# Designing a minibinder against an Hpt domain

The target is an Hpt domain-containing protein from Pseudodesulfovibrio indicus, possibly just one domain of it.

Target sequence: MPRIPVTVDPELEPIMARYLDLRRQELIALKAALDKEDYDSVIEFGHTLKGNGSSYGFPRLSELGRELEGAGAARDRDAAIELAGEVGYFLDNVDITFG

The site is mostly helical. It runs from target D9 through P10, E11, L12, E13, P14 and I15 to R18, Y19, L22 and R23, with N52, S55 and Y56 alongside. A 66-residue minibinder meets it with helices 1 and 3.

Starting binder: SSPQEIADEKRKRKNEKVLKGLEDLTKGMELSPEVKENKRKLKEALEKGEVEKARSILEWIVKNIN

All structures here are computer models, and every effect on binding is predicted from them rather than measured. Substitutions are always in the binder, and each design is compared with its parent, the best design so far.

## Helix 1 and helix 3 around target I15

Carrying L25A+V51K, the binder is probably stronger than its parent, the starting design. In helix 1, L25 packs against target I15 and R18. Alanine keeps the R18 contact and adds a backbone hydrogen bond to it, perhaps because a small side chain lets the helix approach more closely. In helix 3, V51 has no steady contact and lysine only grazes target E11. The credit cannot be divided, and both substitutions go into the new parent.

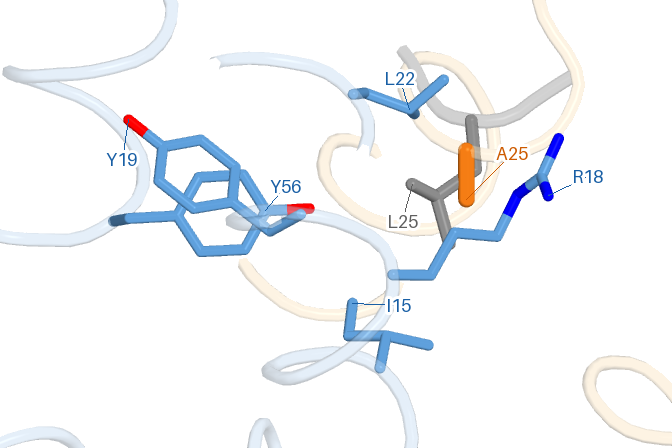
L25A near target I15, R18 and Y19, with the old side chain gray, the new one orange and target residues blue. The close-ups each come from a single predicted structure, whose polar contacts are dashed; the text counts only contacts that most of the models share.

For K14R+V62I, predicted binding is on par with the parent's. In helix 1, K14 brushes target D9 and E11, whereas arginine forms a salt bridge with E11. In helix 3, isoleucine packs on target I15 just as valine does. An added salt bridge may be worth little where water competes for the charges. Neither substitution is kept.

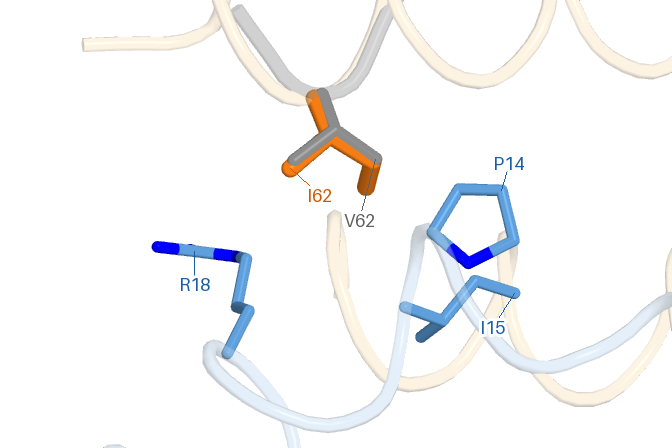
V62I beside target P14, I15 and R18.

K20F+L58F is likely neutral for binding. K20 in helix 1 hardly reaches target S55, while phenylalanine lies against target N52, S55 and Y56. In helix 3, F58 covers target P14 and I15 as leucine does. Binder A25 and V62 gain packing on target I15 and P14, respectively, and binder R55 loses its packing on target E13. The extra contact brings no net predicted gain, so the parent stays.

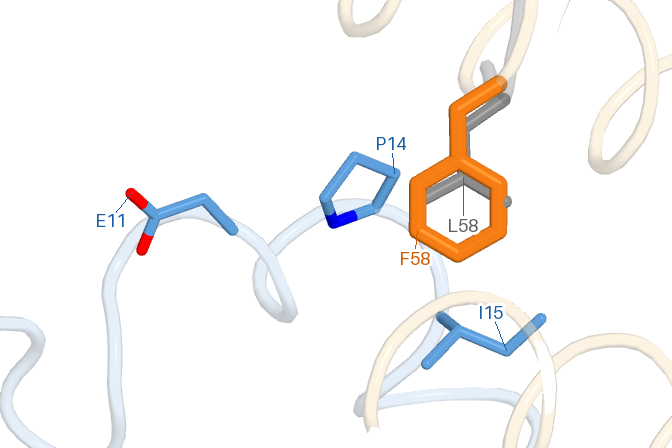
L58F beside target E11, P14 and I15.

## The end of helix 1 and the following loop

With A25D+K27Q, the binder is probably much weaker than the parent. D25 keeps the backbone hydrogen bond to target R18, packs on target L22, hydrogen-bonds to target Y56 and forms a salt bridge with target R23. Meanwhile, binder D24 loses its own bridge to R23, and the loop substitution gives up a faint contact with target T48. The new polar contacts may not repay the cost of partly burying a carboxylate. The pair is dropped.

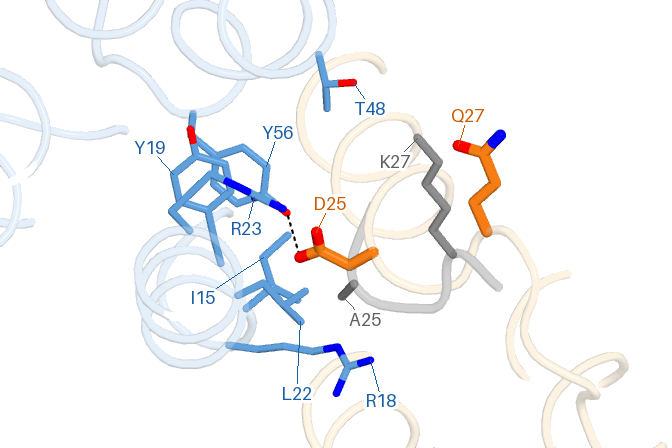
A25D+K27Q with target R18, L22, R23, T48 and Y56.

The K27V+E59D variant has far weaker predicted binding than the parent. V27 loses the lysine's light touch on target T48. In helix 3, E59 packs against target P14, which the shorter aspartate scarcely reaches. Aspartate is also a poorer helix former, but these modest contact changes do not fully explain so large a drop.

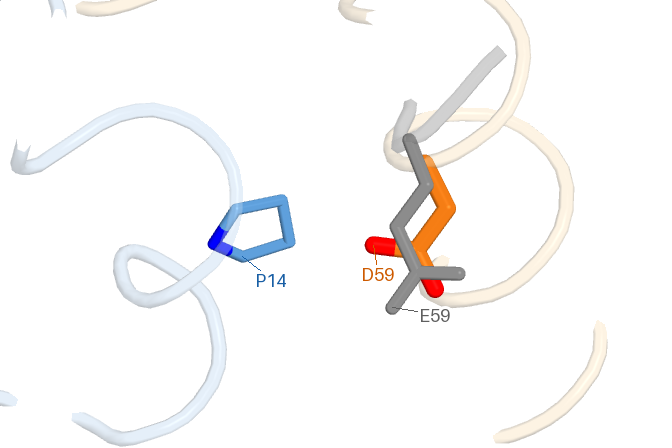
E59D beside target P14.

## The middle of helix 1 and the flanks of the site

K17F+K20E is likely very detrimental to binding. In helix 1, K17 forms a salt bridge with target D9. Phenylalanine only skims target S55 and Y56, and binder K14 takes over the bridge. E20 loses the faint contact with target S55. A large ring may suit this partly polar edge poorly, and replacing both lysines also makes the binder less positive near an acidic patch.

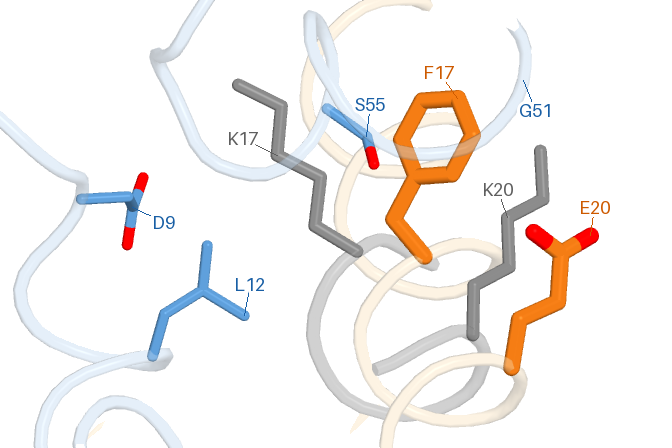
K17F+K20E with target D9, L12, G51 and S55.

Carrying A25Y+K51Y, the binder is expected to be far weaker than the parent. The parent has A25 against target R18 and K51 just brushing target E11. The variant has no reliable modelled pose, so its contacts cannot be read. Crowding by tyrosine at the close approach to R18 is a plausible cause.

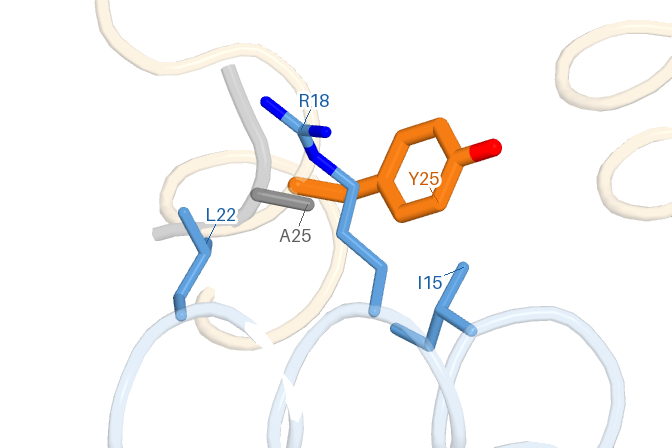
A25Y with target I15, R18 and L22.

For K17F+V62I, computed binding is much weaker than the parent's. F17 packs on target S55, and binder K14 again picks up the bridge to target D9. I62 retains the packing on target I15, while binder N66 loses its hydrogen bond to target R18. V62I was tolerated alongside K14R, and both designs containing K17F fare badly, so phenylalanine is the likelier cause.

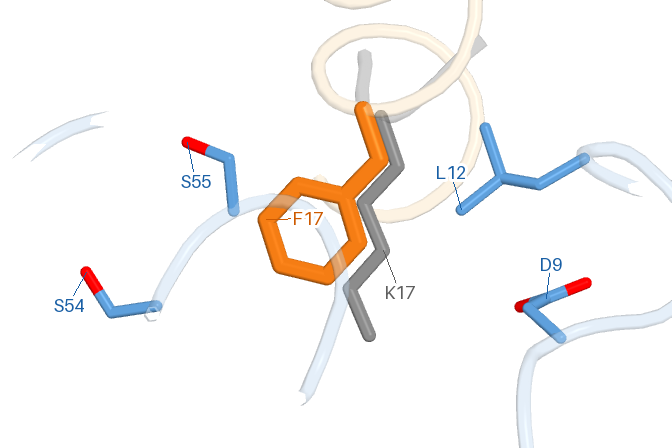
K17F with target D9, L12, S54 and S55.

## Polar contacts around the hydrophobic patch

K14E+R55A is likely to harm binding severely. In helix 3, R55 hydrogen-bonds to the backbone of target P10, packs on target E13 and P14, and forms a salt bridge with E13. Alanine lacks the reach and charge for that job. K14E also puts a negative charge near target D9 and E11. Either could matter, and the model finds no dependable placement for the variant.

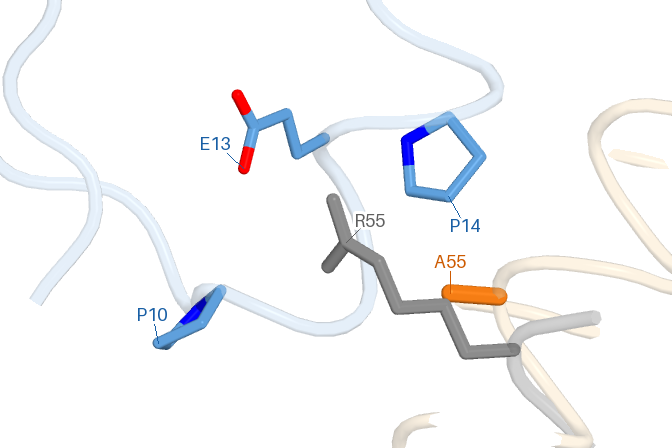
R55A with target P10, E13 and P14.

With D24Y+M29I, the binder is probably much weaker than the parent. D24 in helix 1 trades its salt bridge with target R23 for tyrosine packing on target N52 and Y56. Loop position 29 barely reaches target R18 as either residue. The lost charge pair is the more apparent explanation, although M29I could affect the binder's own fold.

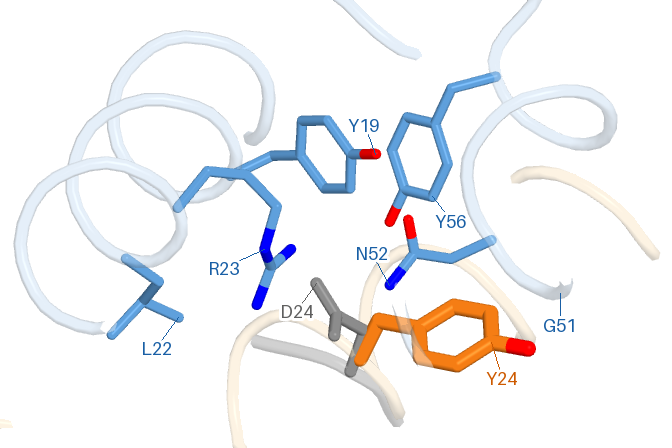
D24Y with target R23, N52 and Y56.

The I65D+N66Q variant is predicted to bind far more weakly than the parent. At the end of helix 3, I65 packs against target R18 and the terminal N66 hydrogen-bonds to it. D65 forms a salt bridge with R18 instead, Q66 has no steady contact, and binder R55 loses its packing on target E13. Arginine has a nonpolar stem as well as a charged tip, and covering the stem may be worth more here than pairing the charge.

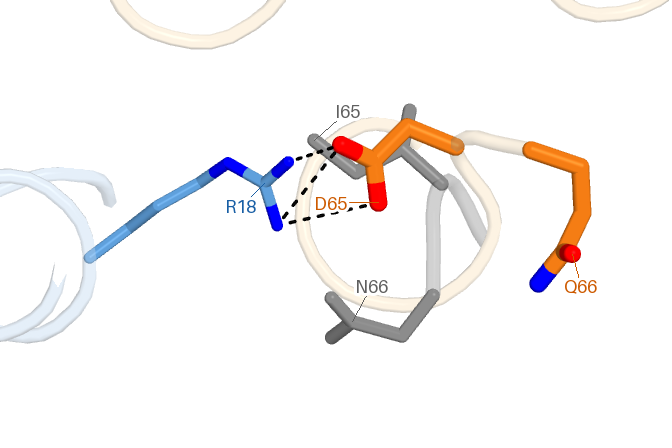
I65D+N66Q beside target R18.

R55M+N66Y is likely very damaging to binding, and the resulting pose is too uncertain to interpret. Methionine retains much of arginine's length but cannot supply its hydrogen bond to target P10 or salt bridge with target E13. Tyrosine replaces the asparagine that bonds to target R18. Both designs lacking binder R55 fare badly, suggesting an anchoring role, though neither changes it alone.

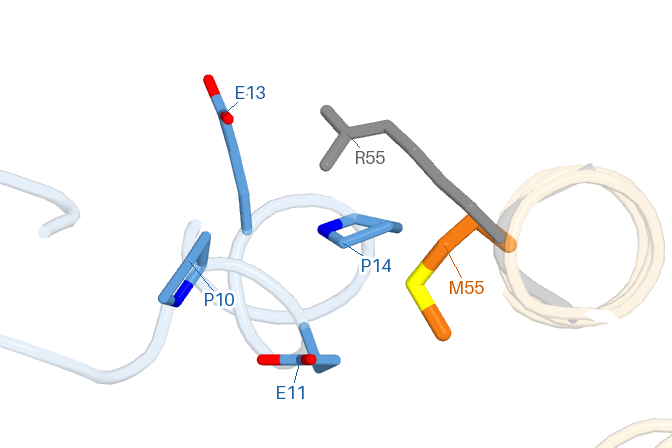
R55M with target P10, E11, E13 and P14.

## Packing against target P14, I15 and Y56

Carrying A25R+V62E, the binder is probably far weaker than the parent. No trustworthy pose emerges. On the parent's geometry, arginine would bring bulk and positive charge next to target R18, while glutamate would put a charge where V62 packs on target I15. Both look like poor chemical matches.

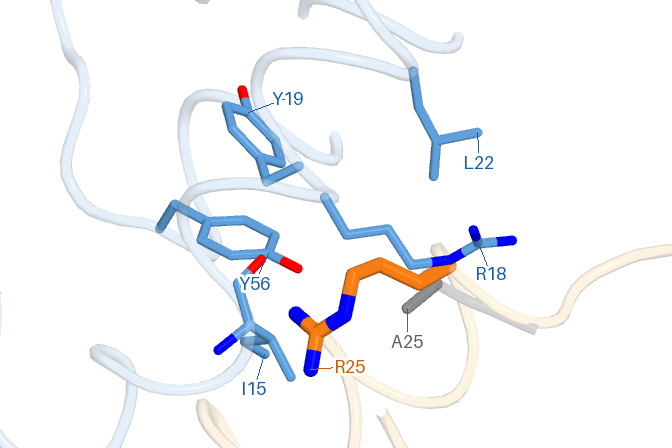
A25R laid onto the parent's pose, with target I15, R18, Y19, L22 and Y56.

For L22M+V62W, predicted binding is much weaker than the parent's, again without a settled pose. L22 in helix 1 only grazes target I15, whereas V62 packs on it. Both replacements are hydrophobic, so shape is the likelier problem: tryptophan may be too large for a space that accepts valine or isoleucine.

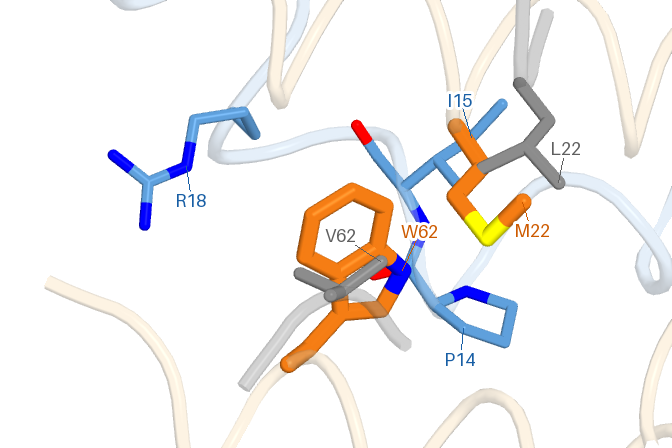
L22M+V62W with target P14, I15 and R18.

K17T+D24M is likely strongly detrimental to binding. T17 packs on target L12 in place of the salt bridge to target D9. M24 packs on target N52 and Y56 in place of the bridge to target R23. This echoes the tyrosine at binder position 24, suggesting that packing there does not substitute for the acid, though threonine's poor fit in helices may contribute.

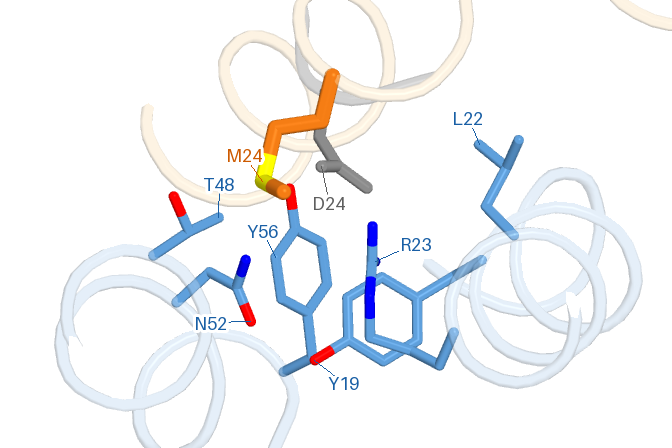
D24M with target R23, N52 and Y56.

With K14P+L58A, the binder is expected to be much weaker than the parent, and it cannot be placed with confidence. K14 only lightly contacts target D9 and E11, but proline there could disrupt helix 1. Alanine would also remove most of the side chain with which L58 covers target P14 and I15.

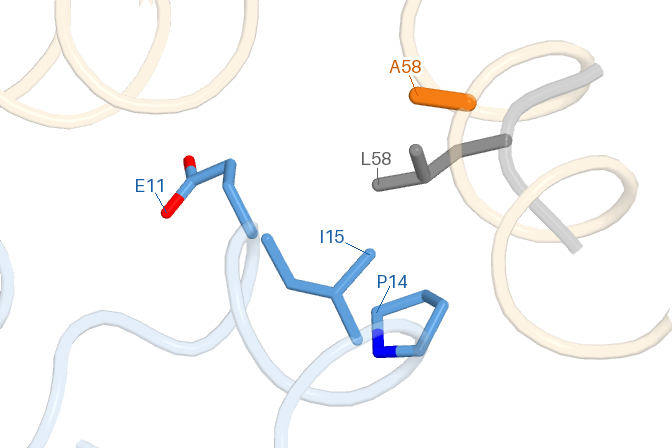
L58A laid onto the parent's pose, with target E11, P14 and I15.

## The two ends of the interface

The R11Q+K17N variant has stronger predicted binding than the parent. In helix 1, R11 has no steady contact, while glutamine hydrogen-bonds to target E11. N17 gives up the salt bridge to target D9 and packs on target S55. That bridge is therefore dispensable in this pairing, and its loss alone is an unlikely explanation for the phenylalanine and threonine results. The gain could come from the new hydrogen bond, the compact amide's fit, or both. Both substitutions enter the new parent.

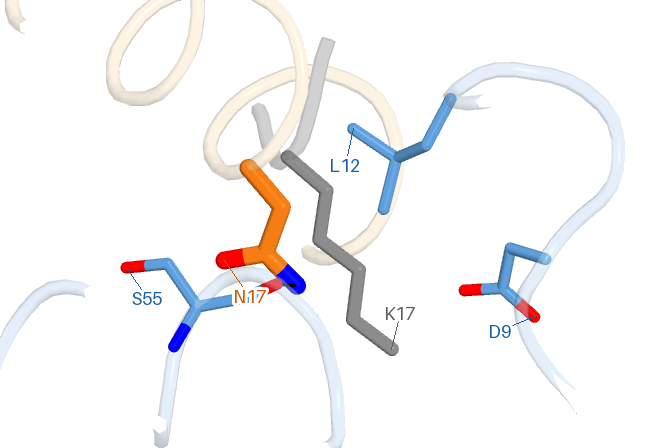
K17N with target D9, L12 and S55.

K20R+N66Q is likely neutral for binding relative to this parent, which is retained. Arginine brushes target S55 as lysine does, and Q66 reduces the hydrogen bond with target R18 to a light touch. The bond thus appears expendable, which points toward I65D as the main problem in I65D+N66Q.

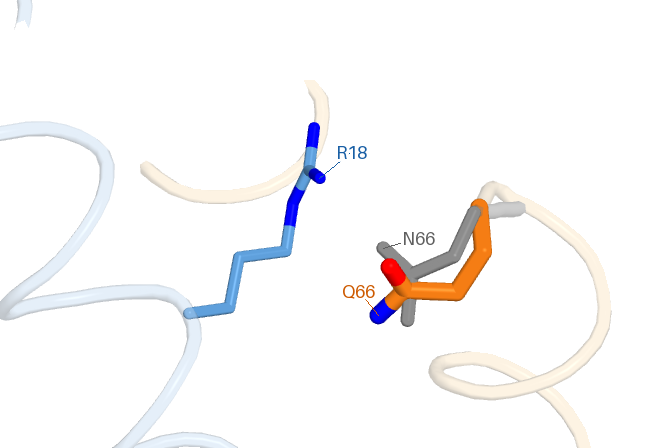
N66Q beside target R18.

## What this target wants

The best design carries R11Q+K17N+L25A+V51K and is predicted to bind far better than the starting design, with a confidently modelled interface.

Final binder: SSPQEIADEKQKRKNENVLKGLEDATKGMELSPEVKENKRKLKEALEKGEKEKARSILEWIVKNIN

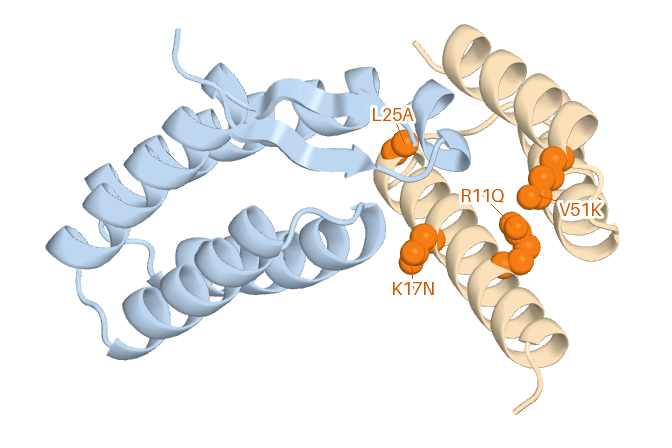
The final complex, with the target pale blue, the binder pale orange and side chains that differ from the start shown as orange spheres.

Because the substitutions come in pairs, each positional preference is an inference. On helix 3, the predictions favor hydrophobic cover for target P14 and I15: leucine or phenylalanine at binder position 58, and valine or isoleucine at 62. They also favor keeping binder R55 against target P10 and E13, binder E59 against target P14, and binder I65 against target R18.

On helix 1, they favor a small residue at position 25 beside target R18 and an acid at 24 facing target R23. The neutral amides Q11 and N17 suit target E11 and S55, while binder K14 and V18 pack on target D9 and E11, respectively. Binder positions 20 and 66 tolerate some variation.

The predictions disfavor bulk or charge at binder position 25, tryptophan or glutamate at 62, phenylalanine at 17, proline within helix 1, and trading the packing of I65 for a salt bridge.